The target was a Rap1a/Tai family immunity protein from Enterobacterales, possibly a single domain of the full protein. The site in question was a largely helical surface with an adjoining loop.

Target sequence: MNMKRFLFFVGIFAFSFAVNAKSTNGNDLYDWSKSSDRMLNSRSGDDESFKSGLYMGYVTGAVDIMYVSGMICPPENATSGQMLDVVKLYLENHPERRADGASLIMNAALRSAFPCKK

The binder was a nanobody, numbered here sequentially along its chain rather than by an antibody convention.

Starting sequence: QVKLEESGGGLVQAGGSLRLSCAASGRTFSIKAMGWFRQTPGKERELVAAIITSDGITHYADSVKGRFTISRDNAKSTVYLQMNSLKPEDTAVYYCAALASSSPKVYWGPGTQVTVSS

Predicted complex (target, then binder):
């Protein structure tokens, strides 16, 4: 997958390839999602704490926005840890999607797991 | 390579505020995220706050939530940590960190001392 598919769906060229920072993608999220497991098996905790914090921040932020926007309908008892696990499992099961932008990954994973009834 | 320089540390009374800055130079386009860690003598370094450079998504340690705010200026490749309602237990050396895009590399600044007197 490449950036041309995003440009097709967005239709605006305002921020073409002159931007300074590369967008977060599924490979970044996948690497970050594994940091808690690596911390249990490794003493490089500073780097793993950094990555784990980024993963948690990304997923919880996306869930908050998507929930308030009515894009997902998790059950009342759903937990933040459950949301983290849903996204991690999606990334594990879809290695072919990891080059996609992180927002597309969030959308695919969370809406599939927590669809609204209509 | 990436080089990080912190500033803004110092001595402040409990209840006071400080603003830390961290400027990144070198191959800054490779930076995916930046953050702040802190360390007291004899203890492990702990993540305080992190921000994703492309999306601005943030994560905070529970001990600082609601008191500290991380922000960024991508044009200057600089992140800030606004520290309000400081407590003596916030006393530590604060380290800026940057996560690079093409490697599991994390870059560290030399650190800046923050001392909160009662």
């Amino acid at each position: 997958m490449n950036m041309k598919r995003f440009l097709f769906f967005v239709g605006i060229f305002a921020f073409s390839f002159a931007v300074n920072a590369k967008s977060t993608n599924g490979n970044d999220l996948y690497d970050w999602s594994k940091s808690s497991d690596r911390m249990l098996n490794s003493r490089s905790g500073d780097d793993e704490s950094f990555k784990s914090g980024l993963y948690m921040g990304y997923v919880t932020g996306a869930v908050d926005i998507m929930y308030v926007s009515g894009m997902i309908c998790p059950p009342e008892n759903a937990t933040s840890g459950q949301m983290l696990d849903v996204v991690k499992l999606y990334l594990e099961n879809h290695p072919e999607r990891r080059a996609d932008g992180a927002s597309l990954i969030m959308n695919a994973a969370l809406r599939s797991a927590f669809p609204c009834k209509k | 390579q990436v080089k990080l320089e912190e500033s803004g540390g110092g001595l402040v009374q409990a209840g006071g505020s400080l603003r830390l800055s961290c400027a990144a130079s070198g191959r800054t386009f490779s930076i995916k995220a930046m953050g702040w860690f802190r360390q007291t003598p004899g203890k492990e370094r702990e993540l305080v706050a992190a921000i994703i450079t492309s999306d601005g998504i943030t994560h905070y340690a529970d001990s600082v939530k609601g008191r500290f705010t991380i922000s960024r200026d991508n044009a200057k490749s600089t992140v800030y940590l606004q520290m309000n309602s400081l407590k003596p237990e916030d006393t530590a050396v604060y380290y800026c960190a940057a996560l690079a895009s093409s490697s599991p590399k994390v870059y560290w600044g030399p650190g800046t001392q923050v001392t909160v007197s009662s």

Nothing was measured in a lab: the structures were predicted, and each effect was judged from the computed interface. The starting nanobody had no reliable placement on the target. Each variant was made from, and compared with, the best design up to that point, called the template.

## Variant 1: S54D

S54D, in CDR2, performed on a par with the template in silico. The mutation exchanged a small hydroxyl side chain for a negatively charged one. Neither design settled into a dependable pose, so there were no contacts to interpret, and the binder kept Ser54.

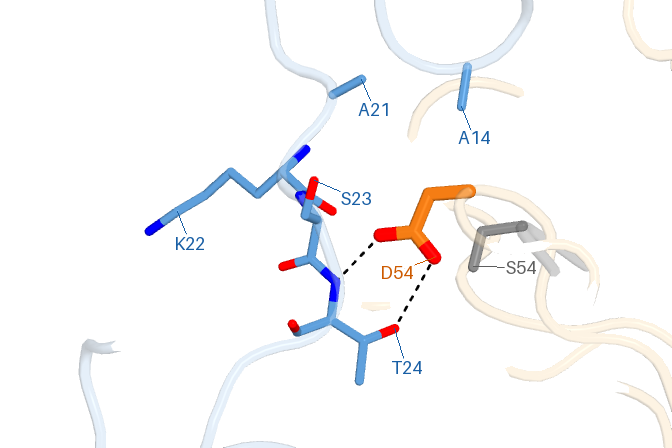
S54D is shown near target Lys22, Ser23 and Thr24, with the old side chain in gray, the new one in orange and target residues in blue. In every panel, a dashed line is a polar contact in that particular model; only those that persist from model to model count as bonds in the text.

## Variant 2: I52L

The CDR2 mutation I52L underperformed in silico. Leucine is as large and hydrophobic as isoleucine but branches farther from the backbone. With the placement uncertain both before and after, contacts could not explain the drop. Ile52 stayed.

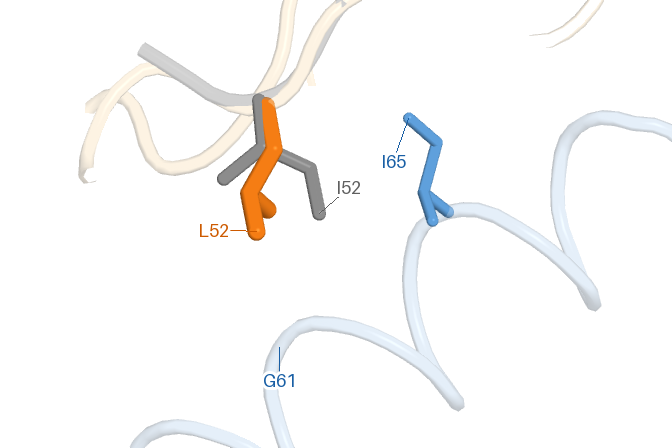
I52L is shown with target Gly61 and Ile65, the old binder laid onto the new pose.

## Variant 3: V106I

With V106I in CDR3, the variant outperformed the template in silico. A credible pose now emerged, in which binder Ile106 rested against target Asp47 and Phe50. Isoleucine is one carbon larger than valine, and the added reach may have helped it meet the aromatic ring of Phe50. This variant became the template.

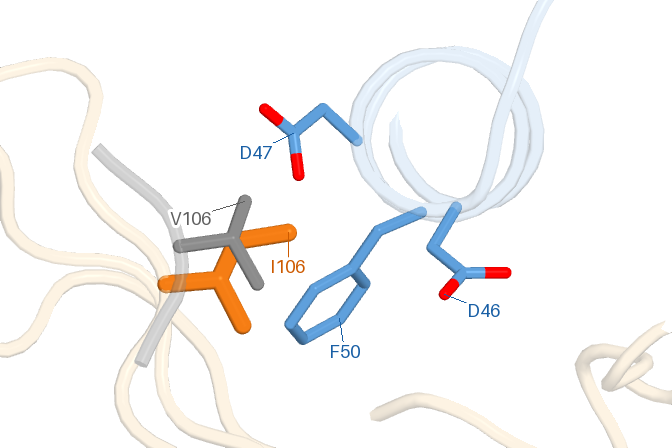
V106I is shown beside target Asp46, Asp47 and Phe50.

## Variant 4: I57F

I57F, in CDR2, outperformed the template by a wide margin in silico. Binder Ile57 had lain against target Gly57 and Tyr58. Phenylalanine kept those contacts and extended along the helix to Gly61, Ala62 and Ile65. Glycine and alanine leave a helix face low and open, which probably let a broad, flat ring lie close to it while reaching the larger hydrophobic residues nearby. The mutation was carried forward.

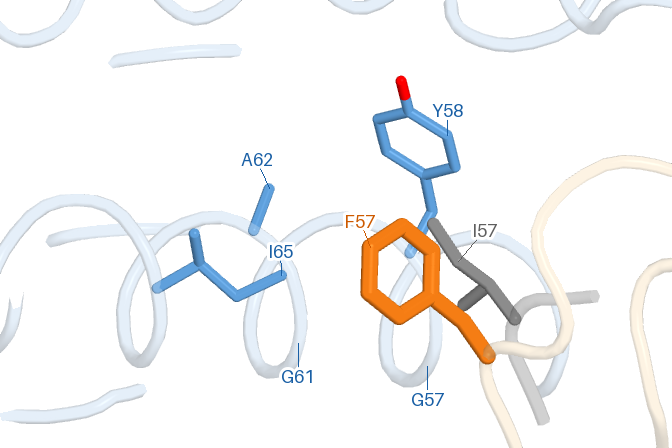
I57F is shown against target Gly57, Tyr58, Gly61, Ala62 and Ile65.

## Variant 5: G35D

At the end of CDR1, G35D underperformed severely in silico. Binder Gly35 had only grazed target Phe50, and with aspartate the complex could no longer be placed with confidence. The new side chain may have crowded the ring, and burying a charge beside it would also be costly. Gly35 was retained.

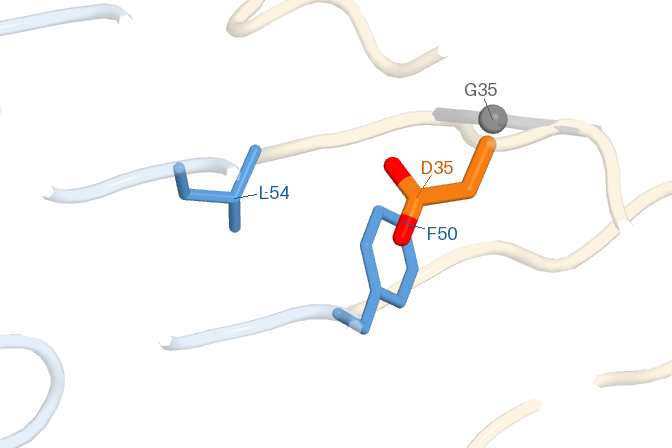
G35D is shown near target Phe50 and Leu54, the variant laid onto the earlier design's pose.

## Variant 6: F57H

F57H, in CDR2, left the variant underperforming badly in silico. Histidine still touched target Gly57, Tyr58 and Gly61 but gave up Ala62 and Ile65. The hydrogen bond from binder Asp55 to target Thr24 also disappeared. A ring alone was evidently not enough: the smaller, more polar imidazole seemed a poor match for this nonpolar stretch. The template kept Phe57.

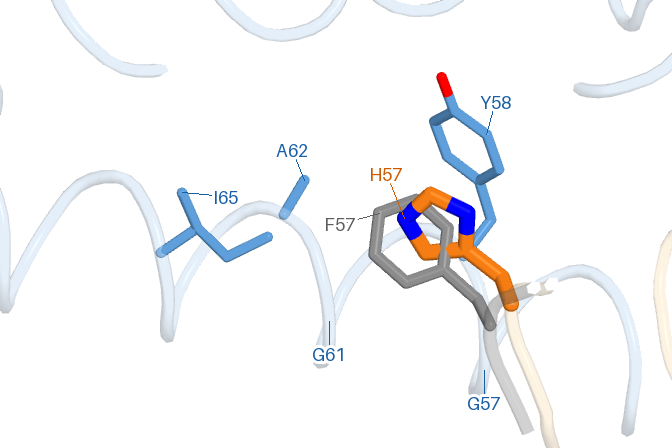
F57H is shown with target Gly57, Tyr58, Gly61, Ala62 and Ile65.

## Variant 7: I31S and L99G

Together, I31S in CDR1 and L99G in CDR3 strongly underperformed in silico. In the template, binder Ile31 had brushed target Lys22, while binder Leu99 had leaned on target Trp32. The variant had no trustworthy pose. Removing the leucine from the tryptophan was a plausible cause, and glycine may also have loosened the loop, but the effects of the two mutations could not be separated. Both were dropped.

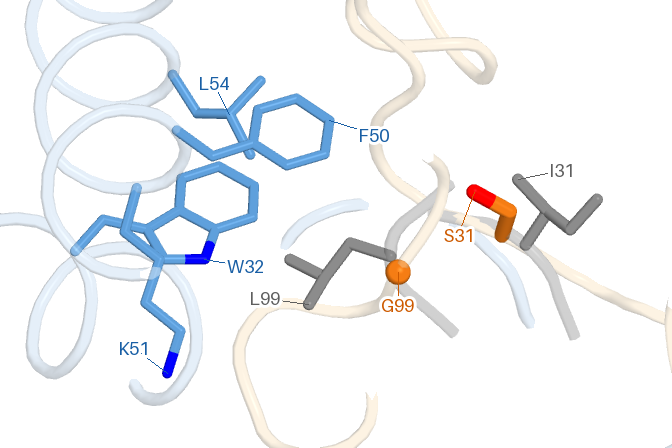
The L99G and I31S variant is laid onto the earlier design's pose, with target Trp32, Phe50, Lys51 and Leu54 drawn.

## Variant 8: F57L

The F57L variant, changed in CDR2, underperformed the template in silico. Leucine held on to target Tyr58 and Gly61 but lost Gly57, Ala62 and Ile65. It fared less badly than histidine, consistent with a preference for a nonpolar side chain. Like isoleucine, though, it covered less of the helix than phenylalanine, which remained in place.

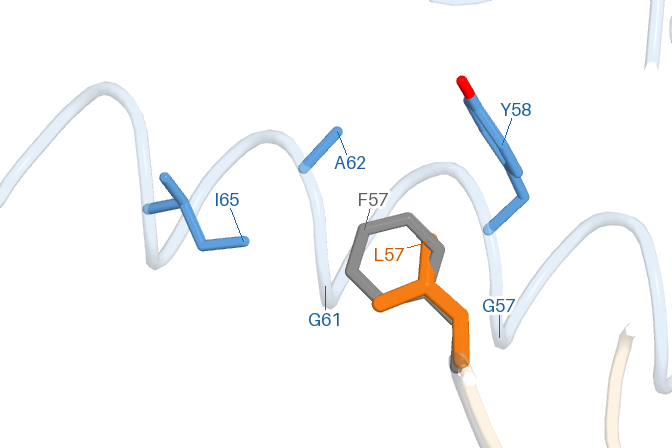
F57L is shown alongside target Gly57, Tyr58, Gly61, Ala62 and Ile65.

## Variant 9: A50M

A50M, at the start of CDR2, underperformed by a large margin in silico. Binder Ala50 had sat directly against target Phe50, and with methionine no convincing pose remained. Although methionine often suits an aromatic neighbor, there was probably room here for little more than a methyl group. The alanine was kept.

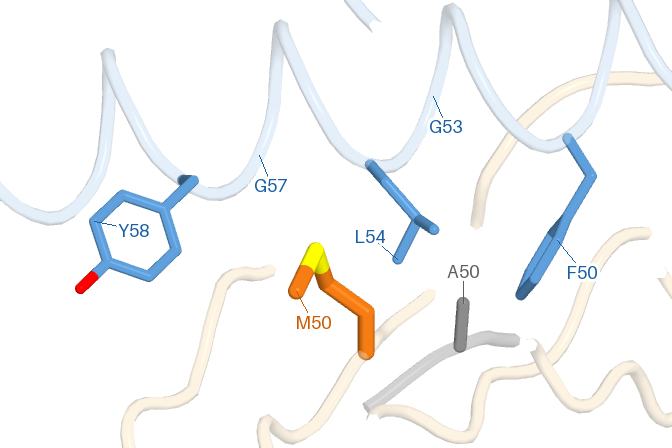
A50M is shown with target Phe50, Gly53, Leu54, Gly57 and Tyr58.

## Variant 10: H59L and I106Y

Combining H59L in CDR2 with I106Y in CDR3 gave a variant that underperformed heavily in silico. Binder His59 had contacted target Gly53 and Met56, and binder Ile106 had contacted target Asp47 and Phe50. After the mutations, the placement became unreliable. Tyrosine may have been too bulky beside Phe50, or leucine may have fitted the helix less well than the flat histidine. Neither could be blamed individually, and neither was kept.

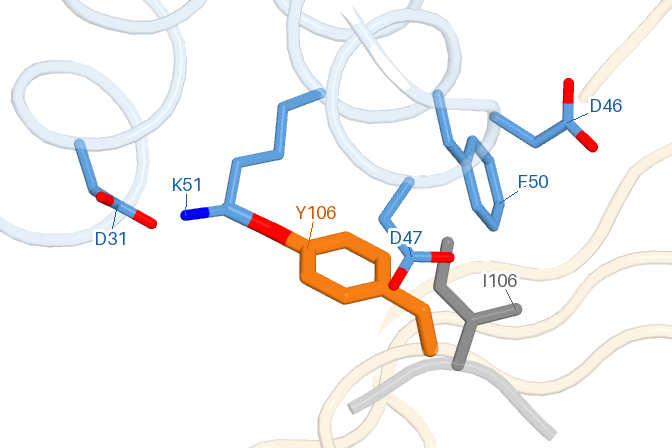
I106Y is shown near target Asp46, Asp47, Phe50 and Lys51.

## Variant 11: G35W

In silico, the CDR1 mutation G35W greatly underperformed the template. The light touch of binder Gly35 on target Phe50 gave way to an unresolved pose, as it had with aspartate. Since a small charged residue and a large aromatic one had the same effect, lack of space was the simplest explanation, though the backbone may also have depended on glycine. The template was unchanged.

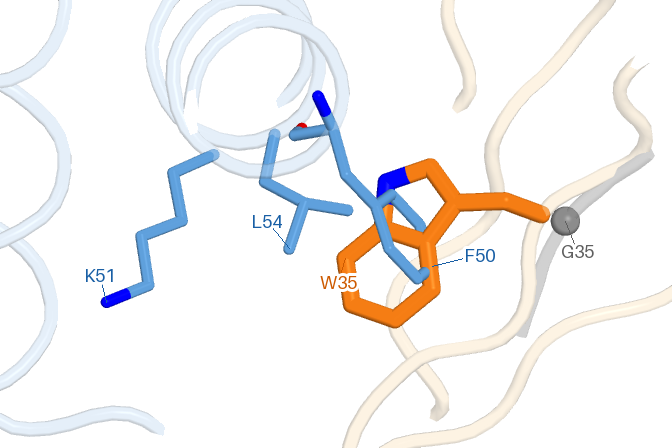
G35W is shown near target Phe50, Lys51 and Leu54, the variant laid onto the earlier design's pose.

## Variant 12: P104L

P104L, in CDR3, sharply underperformed in silico. Binder Pro104 had made only glancing contact with target Lys51, and leucine made similarly faint contact with target Asp31. These contacts did not account for so large a drop. Proline restricts the backbone, so it may have been holding CDR3 in a useful shape. It was retained.

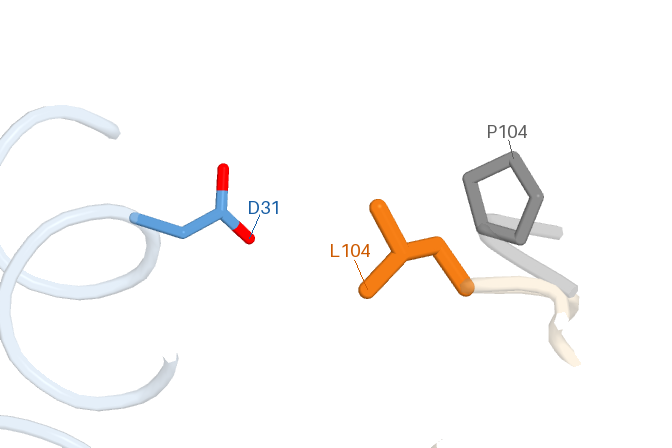
P104L is shown next to target Asp31.

## Variant 13: S54F

S54F, in CDR2, roughly matched the template in silico. Binder Ser54 had skimmed target Lys22, Ser23 and Thr24. Phenylalanine made firmer contact with Ser23, and binder Asp55 gained a hydrogen bond to the backbone of target Thr24, yet there was no net benefit. Along with the neutral S54D result, obtained before there was a reliable pose, this suggested a tolerant position at the rim of the interface. Ser54 stayed.

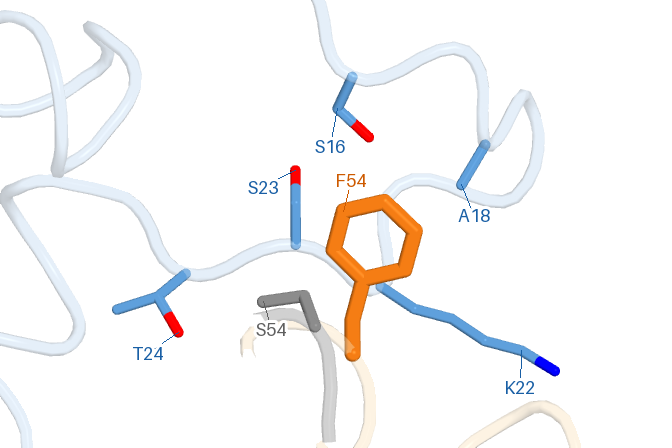
S54F is shown near target Lys22, Ser23 and Thr24.

## Variant 14: L99F

Introducing L99F into CDR3 made the variant underperform drastically in silico. Binder Leu99 had nestled against target Trp32, whereas the phenylalanine variant could not be docked with any certainty. The larger, more rigid ring probably did not fit the space that leucine occupied. This single mutation showed that the position was sensitive, although it did not settle what had caused the earlier I31S and L99G result. Leu99 was kept.

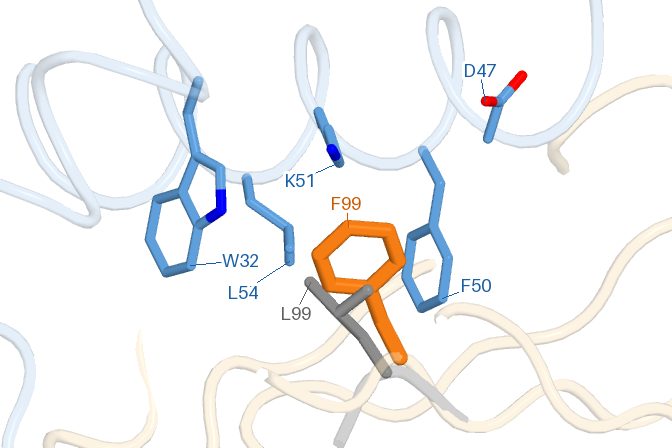
L99F is shown with target Trp32, Phe50 and Leu54, the variant laid onto the earlier design's pose.

## Variant 15: D55G

The CDR2 mutation D55G underperformed in silico. Binder Asp55 had formed a hydrogen bond with target Thr24 and lain against target Tyr58, while glycine made no persistent contact. Neighboring binder Ser54 moved against target Ser23, but apparently this did not make up for losing a polar anchor on the target's loop. The mutation was discarded.

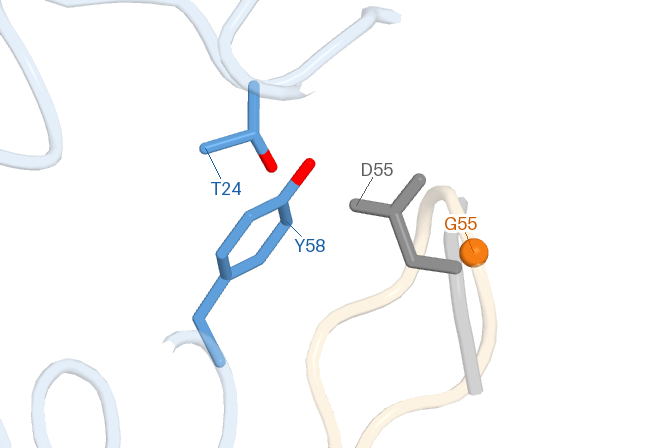
D55G is shown with target Thr24 and Tyr58.

## Variant 16: D55E

D55E, in CDR2, outperformed the template in silico. Like aspartate, glutamate hydrogen-bonded to target Thr24 and touched Tyr58, but it also bonded to the Thr24 backbone and pressed against that residue. The extra methylene probably let the same carboxylate sit more favorably on the loop. The gain came despite binder Lys32 losing its packing against target Asp28, and this variant became the template.

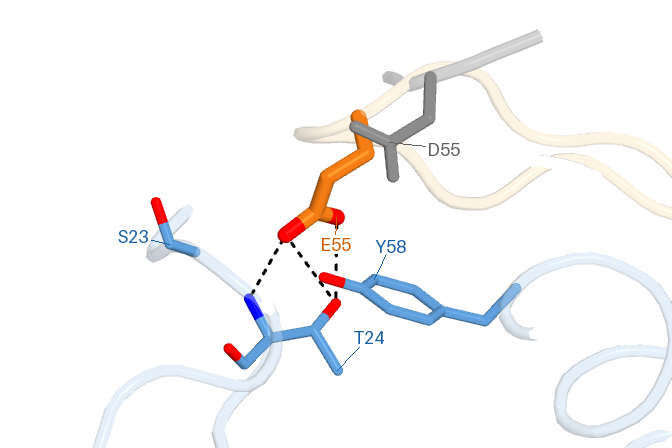
D55E is shown beside target Ser23, Thr24 and Tyr58.

## Variant 17: T53I and I106L

Paired in one variant, T53I in CDR2 and I106L in CDR3 outperformed the template in silico. Binder Thr53 had touched target Ala21, whereas Ile53 had no lasting contact. Binder Leu106 kept the contacts with target Asp47 and Phe50, reached Asp46 as well, and formed a backbone hydrogen bond to Asp47. Elsewhere, binder Lys32 lost its hydrogen bond to the backbone of target Ser23, and binder Leu47 drew away from target Ser49. The new contacts made Leu106 a plausible source of the gain, but neither mutation was tested alone. Both were carried forward.

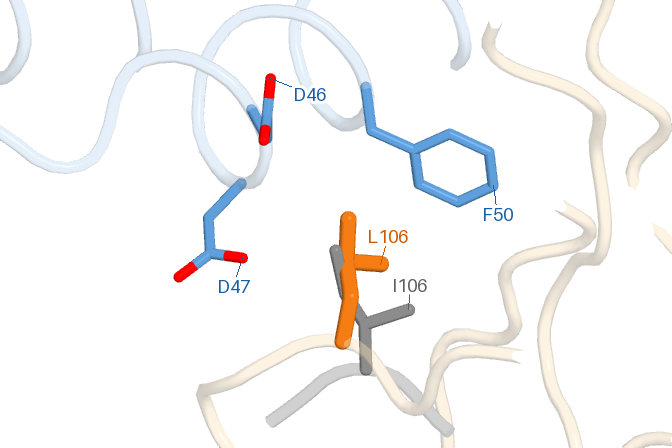
I106L is shown against target Asp46, Asp47 and Phe50.

## The resulting design

Variant 17 was the best design overall. It differed from the start by T53I, D55E, I57F and V106L, far outperformed it in silico, and had a confidently predicted interface.

Final sequence: QVKLEESGGGLVQAGGSLRLSCAASGRTFSIKAMGWFRQTPGKERELVAAIIISEGFTHYADSVKGRFTISRDNAKSTVYLQMNSLKPEDTAVYYCAALASSSPKLYWGPGTQVTVSS

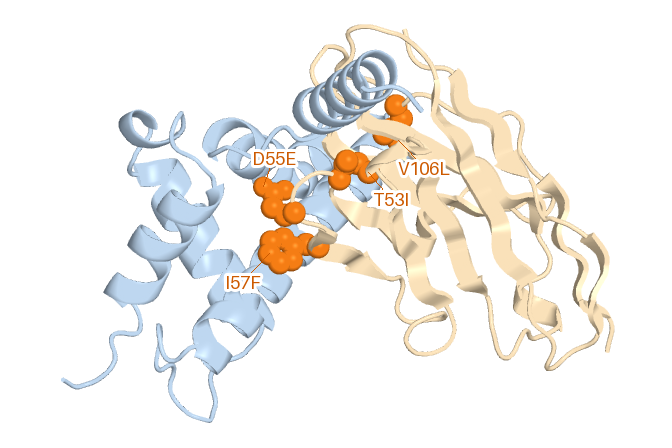
The final complex is shown with the target in pale blue, the binder in pale orange and the side chains that differ from the start as orange spheres.

## What the predictions favored

The predictions favored a close-fitting, mostly nonpolar cradle for target Phe50, formed by binder Ala33, Phe37, Leu47, Ala50, Leu99 and Leu106. Within and beside it, they preferred glycine at binder position 35, alanine at 50, leucine at 99, and isoleucine or leucine at 106. Binder Leu99 and Ile52 also covered target Trp32, with Ile52 extending to Leu54 and Tyr58.

On the open helix face from target Tyr58 to Ile65, the predictions favored a large nonpolar ring at binder position 57, and phenylalanine gave the largest gain. Binder His59 lay nearby on target Gly53 and Met56. At the polar edge, a long acidic side chain at binder position 55 best engaged target Thr24. The final model also had salt bridges from binder Lys32 to target Asp28 and from binder Arg45 to target Asp46, which binder Trp108 also touched. Those binder residues were never varied.

The predictions argued against adding bulk at binder positions 35, 50 and 99, placing a smaller or more polar residue at 57, removing the side chain at 55, or trading Pro104 for leucine. Binder position 54 appeared to offer the most freedom.